# Designing a minibinder for an HTH hxlR-type domain-containing protein

The target is an HTH hxlR-type domain-containing protein.

Target sequence: MAVGEMGATTTGSDPEVACPISPVVDIVFSRWTTPILWSLHTYGRQRFVELERRITKITPKVLTQRLRQLERDGLVVRTYHPEVPPRVEYEISELGRSLGPLFAHLAEWASGHLDEVERAREGYDAQSA

Starting binder: QDDDFYINLLFAMMFYVDEAGGGNRAAYRAEAERLYNFVIARVKDEEEKRELKEAYEAFLRRQ

Structure prediction before any mutation:
């Protein structure tokens, strides 16, 4: 049975078969993920307006969308307090905090190679001029 | 020019240094400073530059 496992055909669809780490890459490289997680780590549980005030250039629409995504991904916990008026707070989850080592490795590589990257960019741009 | 990439890396590094409880914390703090200096020299928007300075100062106070 294992011998007959030869897939017959699936030749043309493999170039864009979803990489198993694609959801993680989308999280890590999203423009707003690290500022949001850092703010929640640094200042603790926050209301929407407090996050919005601390994150320059984020709009309410984008912050709403991003918080929903982070909650869906388990990185942020949203808590509803049925007070009058209702109070909604956000905080980083334990899963969200576990991204720390991943962020550190990425940033360490970048910090050690930023000058090299910039030199490559300058060289490329000079040829285009 | 995608300054967003470098800005995200700075926040990621500061995040990790704060969360790290281990022996590598001092080394990563030094890398955070290098990254901060790199980013702040390249960001042109004054409001965004101010945000980055305030975030980095808050990070330093936590050290």
């Amino acid at each position: 049975m294992a011998v007959g496992e030869m897939g017959a055909t699936t030749t043309g669809s493999d170039p864009e078969v979803a990489c198993p780490i694609s959801p993680v890459v989308d999280i890590v490289f999203s423009r707003w993920t690290t500022p949001i997680l850092w703010s929640l780590h640094t200042y603790g549980r926050q209301r929407f307006v407090e996050l919005e005030r601390r994150i320059t250039k984020i709009t309410p629409k984008v912050l709403t969308q991003r918080l929903r995504q982070l909650e869906r991904d388990g990185l942020v916990v949203r808590t509803y307090h049925p007070e009058v008026p209702p109070r909604v707070e956000y905080e980083i989850s334990e899963l969200g905090r576990s991204l720390g080592p991943l962020f550190a490795h990425l940033a360490e590589w970048a910090s050690g190679h930023l000058d090299e990257v910039e030199r490559a960019r300058e060289g490329y741009d000079a040829q285009s001029a | 020019q995608d300054d967003d990439f470098y800005i995200n890396l700075l926040f990621a590094m500061m995040f990790y240094v704060d969360e790290a409880g281990g022996g590598n914390r001092a080394a990563y703090r030094a890398e955070a400073e290098r990254l901060y200096n790199f980013v702040i020299a390249r960001v042109k928007d004054e409001e965004e530059k101010r945000e980055l300075k305030e975030a980095y100062e808050a990070f330093l106070r936590r050290q």

All structures and outcomes here are computed, with a predicted interface score standing in for an experiment.

## Tyr16Ala

What happens when Tyr16, in the binder's first helix, becomes alanine?

The design ranks far higher and becomes the working design, the one that further substitutions build on. The starting binder cannot be placed confidently on the target, whereas this one docks with Ala16 against the target's Phe103 and Ala104. Tyrosine is probably too bulky to let the helices approach so closely.

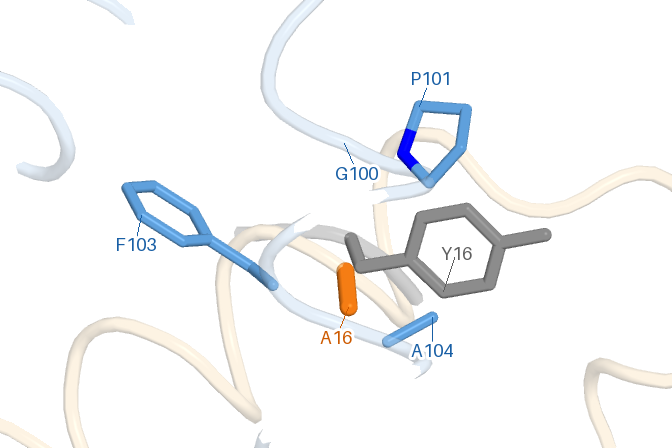
Tyr16Ala near the target's Phe103 and Ala104, with the old side chain gray, the new one orange and target residues blue. Throughout, dashed lines are the polar contacts of just the one model drawn; some don't hold up in repeat predictions, and the text doesn't count them.

## Glu48Lys

How does reversing a charge in the binder's third helix play out?

The predicted effect is strongly negative, so Glu48 stays. Glutamate forms salt bridges with the target's Arg31 and Lys57. Lysine instead rests on the target's Thr56 and hydrogen-bonds to its backbone. Those contacts, and a new hydrogen bond from binder Asn8, seem a poor exchange for putting a positive charge beside a positive patch.

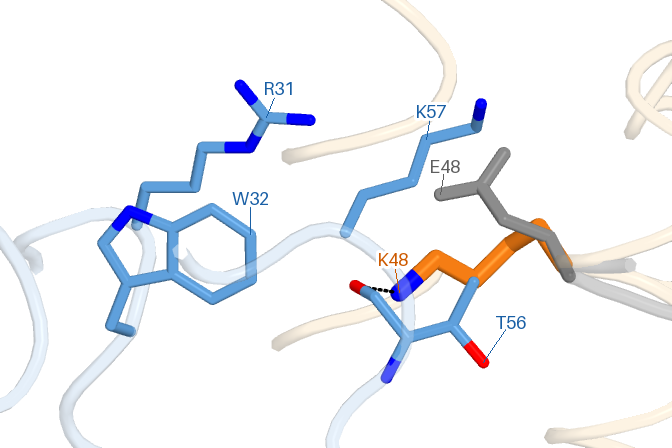
Glu48Lys with the target's Arg31, Thr56 and Lys57.

## Asp4Ser, Tyr28Phe and Glu47Leu

How does the binder fare with a substitution in each helix?

It ranks lower, and the set is dropped. Ser4 still touches the target's Arg31 but lacks aspartate's salt bridge. Phe28 keeps contact with the target's Ala104 but has no hydroxyl to bond with Glu108, while Leu47 lies against the target's Thr56 as glutamate did. The lost polar bonds may matter, but no substitution is tested alone.

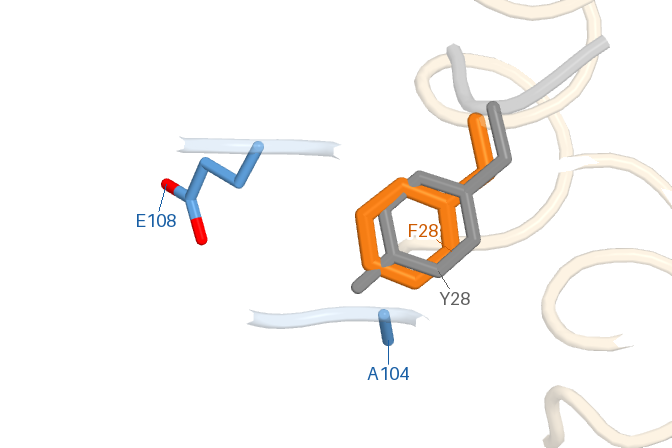
Tyr28Phe with the target's Ala104 and Glu108.

## Asp18Gly, Glu19Asn and Tyr28Pro

What follows from replacing two first-helix acids and a second-helix tyrosine?

The rank is about the same, and the working design stands. Gly18 hydrogen-bonds to the target's His41 through its backbone. Asn19 trades a salt bridge with the target's Arg97 for a hydrogen bond to that residue's backbone, and Pro28 has no lasting contact. New packing by binder Phe15 and Arg42 may offset the losses.

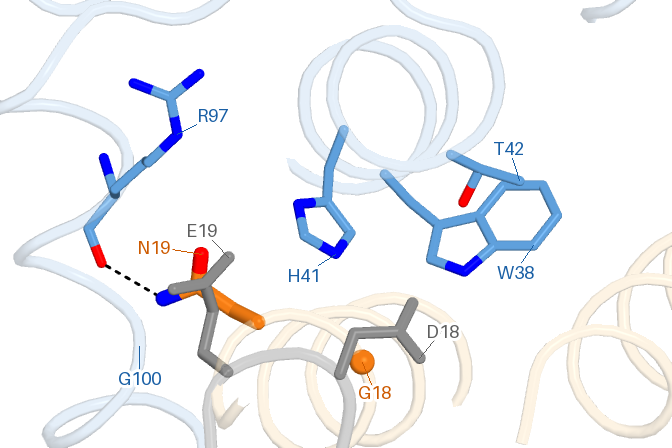
Glu19Asn and Asp18Gly with the target's His41, Arg97 and Gly100.

## Phe11Trp

What does a larger aromatic ring do at binder position 11?

This design is predicted to bind much worse, and Phe11 is retained. Both rings sit against the target's Thr34, Pro35 and Trp38, but with tryptophan the backbone hydrogen bond from binder Asn8 to the target's Thr34 disappears. The extra bulk may push the first helix out of place.

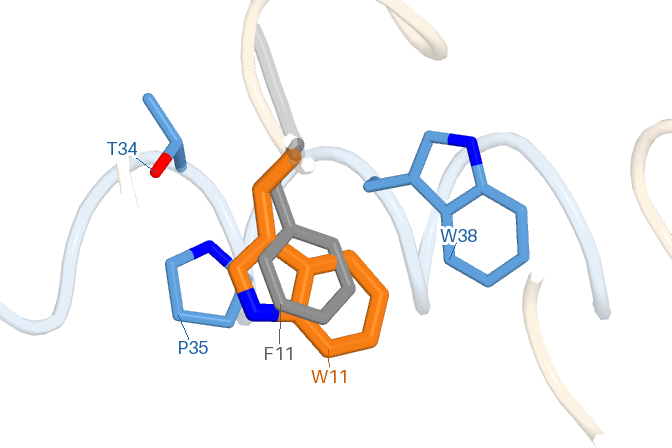
Phe11Trp with the target's Thr34, Pro35 and Trp38.

## Phe15Met

Can methionine stand in for Phe15 in the first helix?

The result is inferior by the score and is set aside. Phenylalanine fills a target pocket lined by Trp38, His41, Ile92, Arg97, Leu99, Gly100 and Phe103. Methionine enters it too but misses Trp38, Leu99 and Gly100, suggesting that a broad, flat ring fills the space better than a flexible chain.

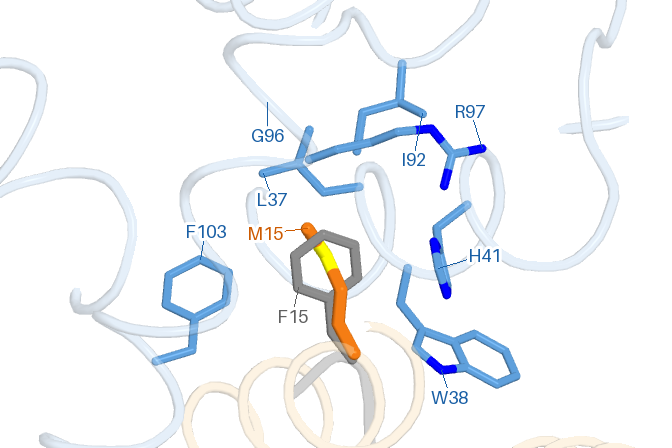
Phe15Met with the target's Trp38, His41, Ile92 and Phe103.

## Glu19Lys, Glu47Asp and Glu48Ala

What comes of replacing these three binder glutamates?

The design ranks far lower and is discarded. With no reliable docked structure, only the old contacts offer clues. Glu19 pairs with the target's Arg97, Glu47 touches its Thr56, and Glu48 pairs with its Arg31 and Lys57. Losing negative charge opposite basic residues is a plausible cause, though the contributions cannot be separated.

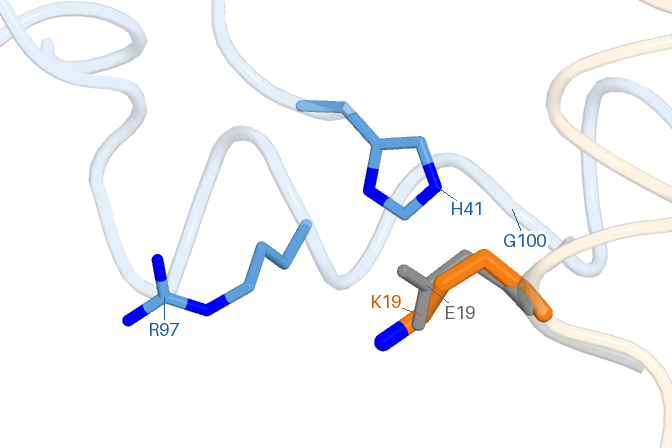
Glu19Lys with the target's His41, Arg97 and Gly100.

## Phe15His

How does a different ring fare at binder position 15?

Histidine has a strongly negative predicted effect, so phenylalanine remains. The binder no longer docks with confidence. Histidine is smaller and more polar, and probably suits the largely nonpolar pocket around the target's Ile92 and Phe103 poorly.

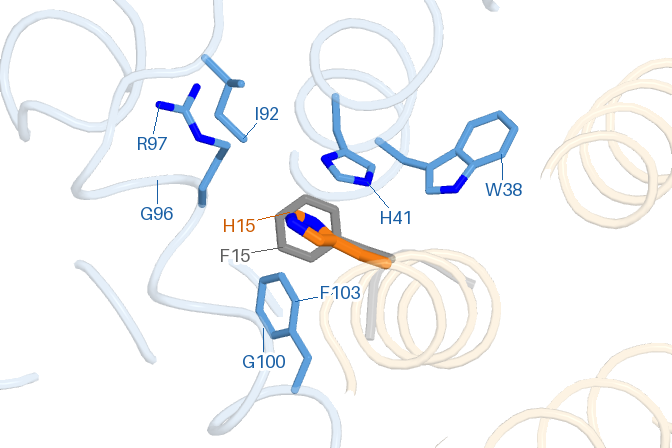
Phe15His with the target's Trp38, His41, Ile92 and Phe103.

## Glu19Tyr

What if binder position 19 carries an aromatic side chain?

The score is essentially unchanged, and Glu19 stays. Tyrosine gives up the hydrogen bond to the target's His41 and the salt bridge to Arg97, lying against Gly100 and Pro101 instead. Elsewhere, binder Ala58 reaches the target's Tyr43 and binder Arg62 bonds to its His41. The salt bridge therefore looks replaceable.

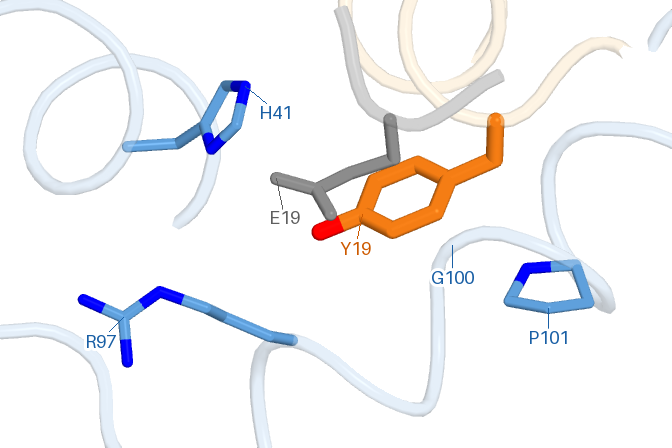
Glu19Tyr with the target's His41, Arg97, Gly100 and Pro101.

## Phe11Thr

How does a small polar residue do at binder position 11?

It is far inferior by the score and is not kept. The phenylalanine packing on the target's Thr34, Pro35 and Trp38 is gone, and no dependable binding arrangement emerges. Since tryptophan also ranks far lower, the site appears to need a nonpolar group close to phenylalanine's size.

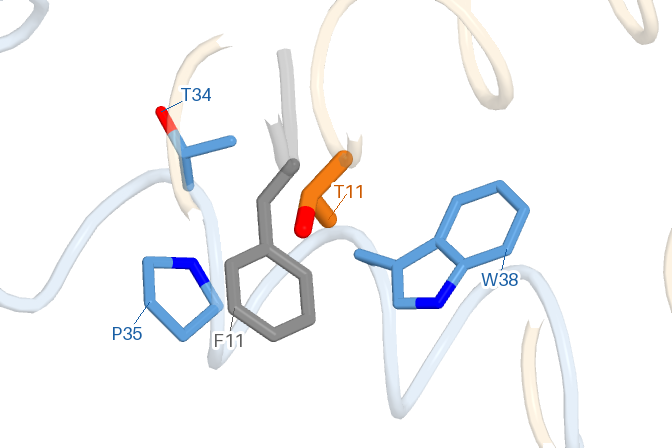
Phe11Thr with the target's Thr34, Pro35 and Trp38.

## Phe15Leu, Glu31Pro and Phe59Pro

What results from leucine in the first helix and a proline in each of the others?

The design is predicted to bind worse, and the working design stands. Leu15 reaches only His41 and Phe103 in the target's pocket. Pro31 merely grazes the target's Ser111, where glutamate packed, and Pro59 loses a faint contact with its Trp38. An underfilled pocket fits the earlier results, but prolines also disrupt helices, so the cause is uncertain.

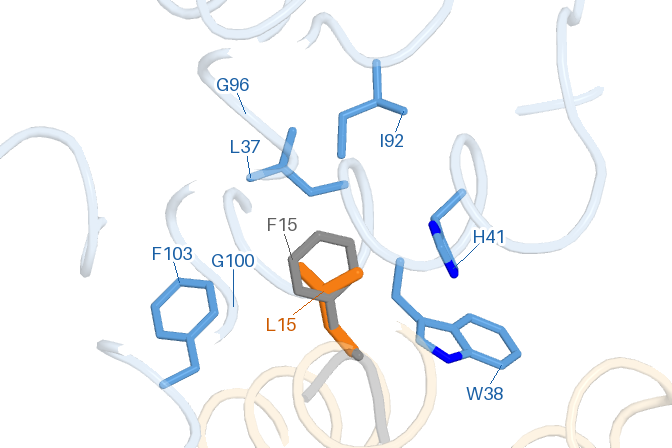
Phe15Leu with the target's Trp38, His41, Ile92 and Phe103.

## Glu19Gln

What happens when binder position 19 keeps its shape but loses its charge?

The design ranks lower, so glutamate stays. Glutamine preserves the hydrogen bond to the target's His41 but cannot form a salt bridge with Arg97. Tyrosine lacks that bridge too and holds its rank, perhaps through its other contacts, so charge alone does not explain the drop.

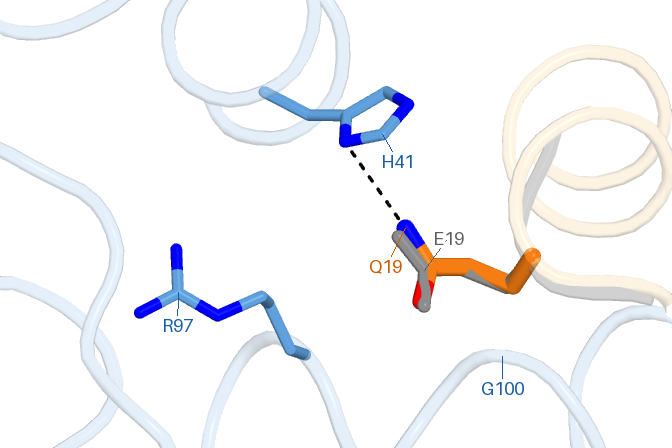
Glu19Gln with the target's His41, Arg97 and Gly100.

## Glu51Trp

How does tryptophan fare at position 51 in the binder's third helix?

It is far superior by the score, and this becomes the working design. Glutamate packs against the target's Ile55 and Thr56 and hydrogen-bonds to the latter. Tryptophan keeps the packing, extends it to the target's Pro35 and bonds to the backbone of Arg54. Covering more nonpolar surface probably outweighs the hydrogen bonds lost here and at binder Tyr6 and Asp18.

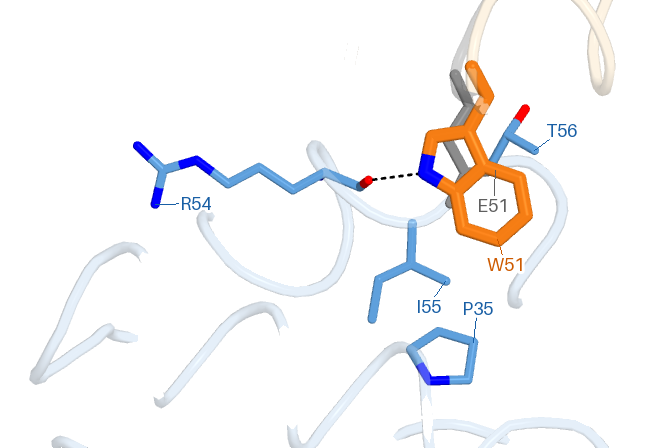
Glu51Trp with the target's Pro35, Arg54, Ile55 and Thr56.

## Asp2His, Trp51Asn and Ala58Ile

What do these substitutions near the binder's start and along its third helix yield?

Their predicted effect is negative, and none is kept. His2 loses a backbone hydrogen bond to the target's Arg121. Asn51 bonds to the target's Thr56 but leaves Pro35 and Ile55 uncovered, while Ile58 packs more firmly on the target's Trp38 and Tyr43. Removing tryptophan is a likely cause, though it is not isolated here.

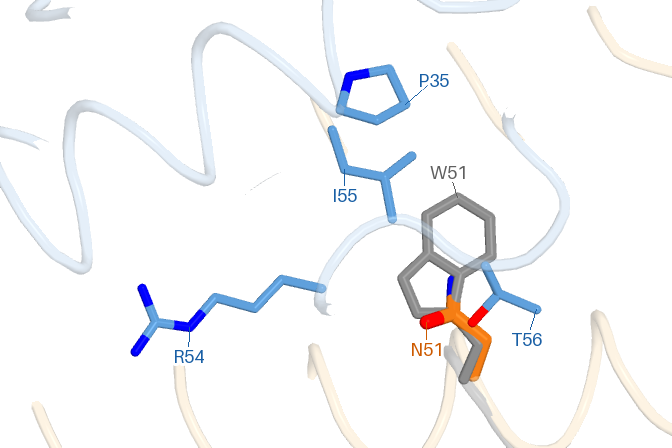
Trp51Asn with the target's Pro35, Arg54, Ile55 and Thr56.

## Ala16His

What does histidine do at binder position 16?

The design ranks far lower, and alanine remains. His16 hydrogen-bonds to the backbone of the target's Gly100 and touches Ala104, but loses Phe103. Binder Glu19 and Tyr28 also lose their packing on that target helix. As with tyrosine, a ring here seems to hold the partners apart.

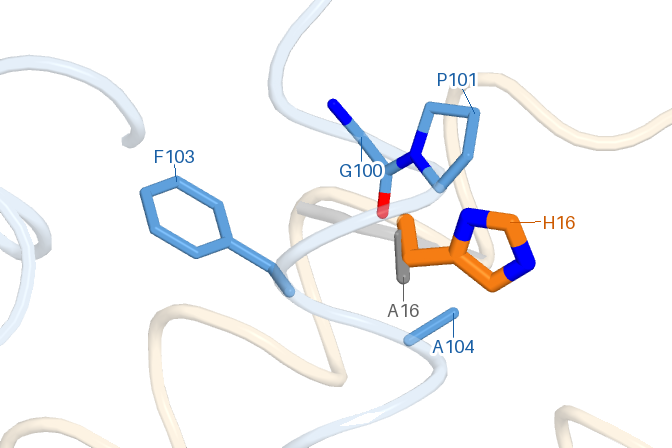
Ala16His with the target's Gly100, Phe103 and Ala104.

## Met13Ala, Asp18Gly and Glu19Val

What is the effect of three smaller side chains in the first helix?

The design is predicted to bind better, and all three enter the working design. Ala13 only brushes the target's Ala107, which binder Leu35 now contacts along with Ala110. Gly18 makes a backbone hydrogen bond to the target's His41, and Val19 packs on His41 and Arg97 without glutamate's polar bonds. Binder Asp2 also gains a salt bridge to the target's Arg121. The helices may be settling closer, but the credit belongs to the set.

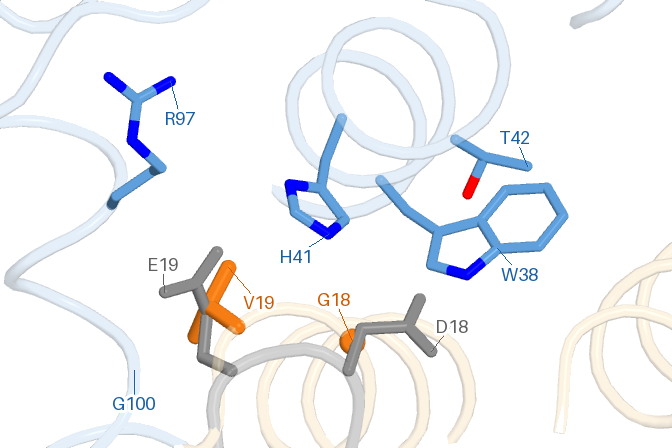
Glu19Val and Asp18Gly with the target's His41, Arg97 and Gly100.

## Gln1Ser, Phe5Glu and Asn8Ala

How does the binder respond to substitutions near its N-terminus?

The predicted effect is neutral, and they are not adopted. Position 1 has no stable contact either way, and Glu5 loses only a slight touch on the target's Leu114. Ala8 gives up asparagine's hydrogen bonds to the target's Ser30 and Thr34 but keeps its own backbone bond to Thr34, which may be the more important link.

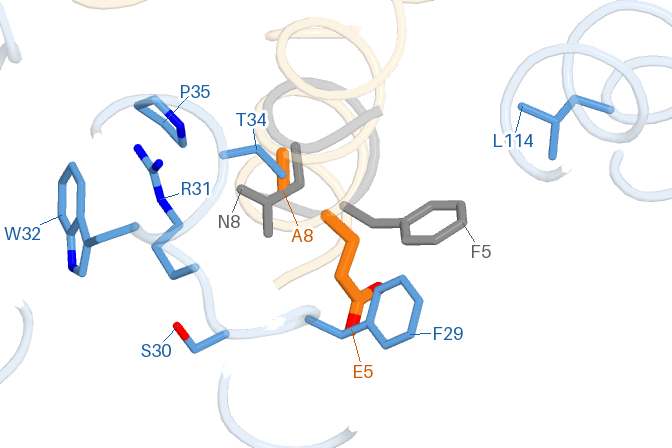
Asn8Ala and Phe5Glu with the target's Ser30, Arg31, Thr34 and Leu114.

## Arg34Lys, Phe38Met and Ala55Ser

What do these substitutions in the binder's second and third helices bring?

The design ranks about level, leaving the working design unchanged. Lys34 packs more closely on the target's Ser111. Met38 keeps the target's Leu114 but exchanges Asp115 and Glu118 for Ser111, and Ser55 touches the target's Trp38 as alanine did. These sites seem to tolerate modest changes, at least together.

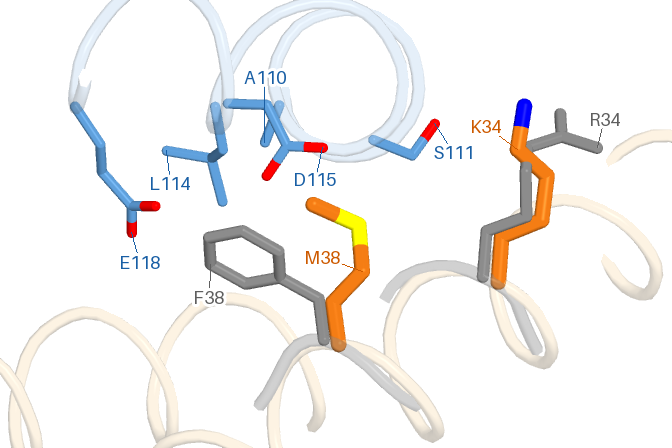
Phe38Met and Arg34Lys with the target's Ser111, Leu114, Asp115 and Glu118.

## What this target wants from a binder

The best design carries Met13Ala, Tyr16Ala, Asp18Gly, Glu19Val and Glu51Trp. It ranks far higher than the start, and its interface is predicted with confidence.

Final binder: QDDDFYINLLFAAMFAVGVAGGGNRAAYRAEAERLYNFVIARVKDEEEKRWLKEAYEAFLRRQ

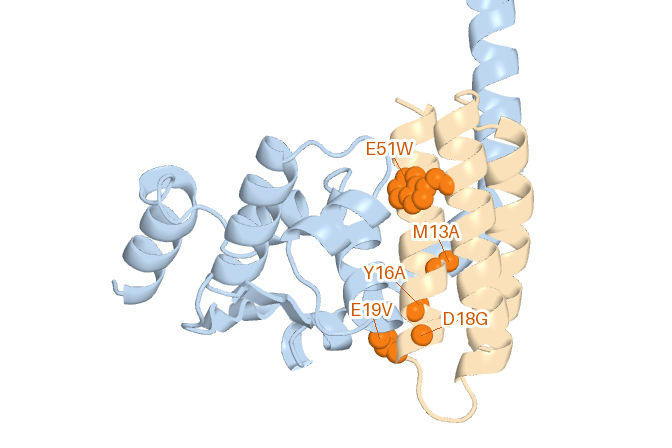
The final complex, with the target pale blue, the binder pale orange and side chains that differ from the start as orange spheres.

The predictions favor an interface built on three aromatic binder residues. Phe11 lies against the target's Thr34, Pro35 and Trp38, Phe15 fills its pocket around Ile92 and Phe103, and Trp51 covers its Pro35, Ile55 and Thr56. Binder position 16 does best with a small side chain, alanine, facing the target's Phe103 and Ala104. Binder position 48 favors an acid opposite the target's Arg31 and Lys57. Ala13, Gly18 and Val19 are favored as a group, with position 19 accepting several kinds of side chain.

The same predictions argue against rings at binder position 16, a positive charge at 48, a much larger or smaller residue at 11, and a slimmer or more polar one at 15. A new hydrogen bond does not appear to make up for a poor fit in shape or charge.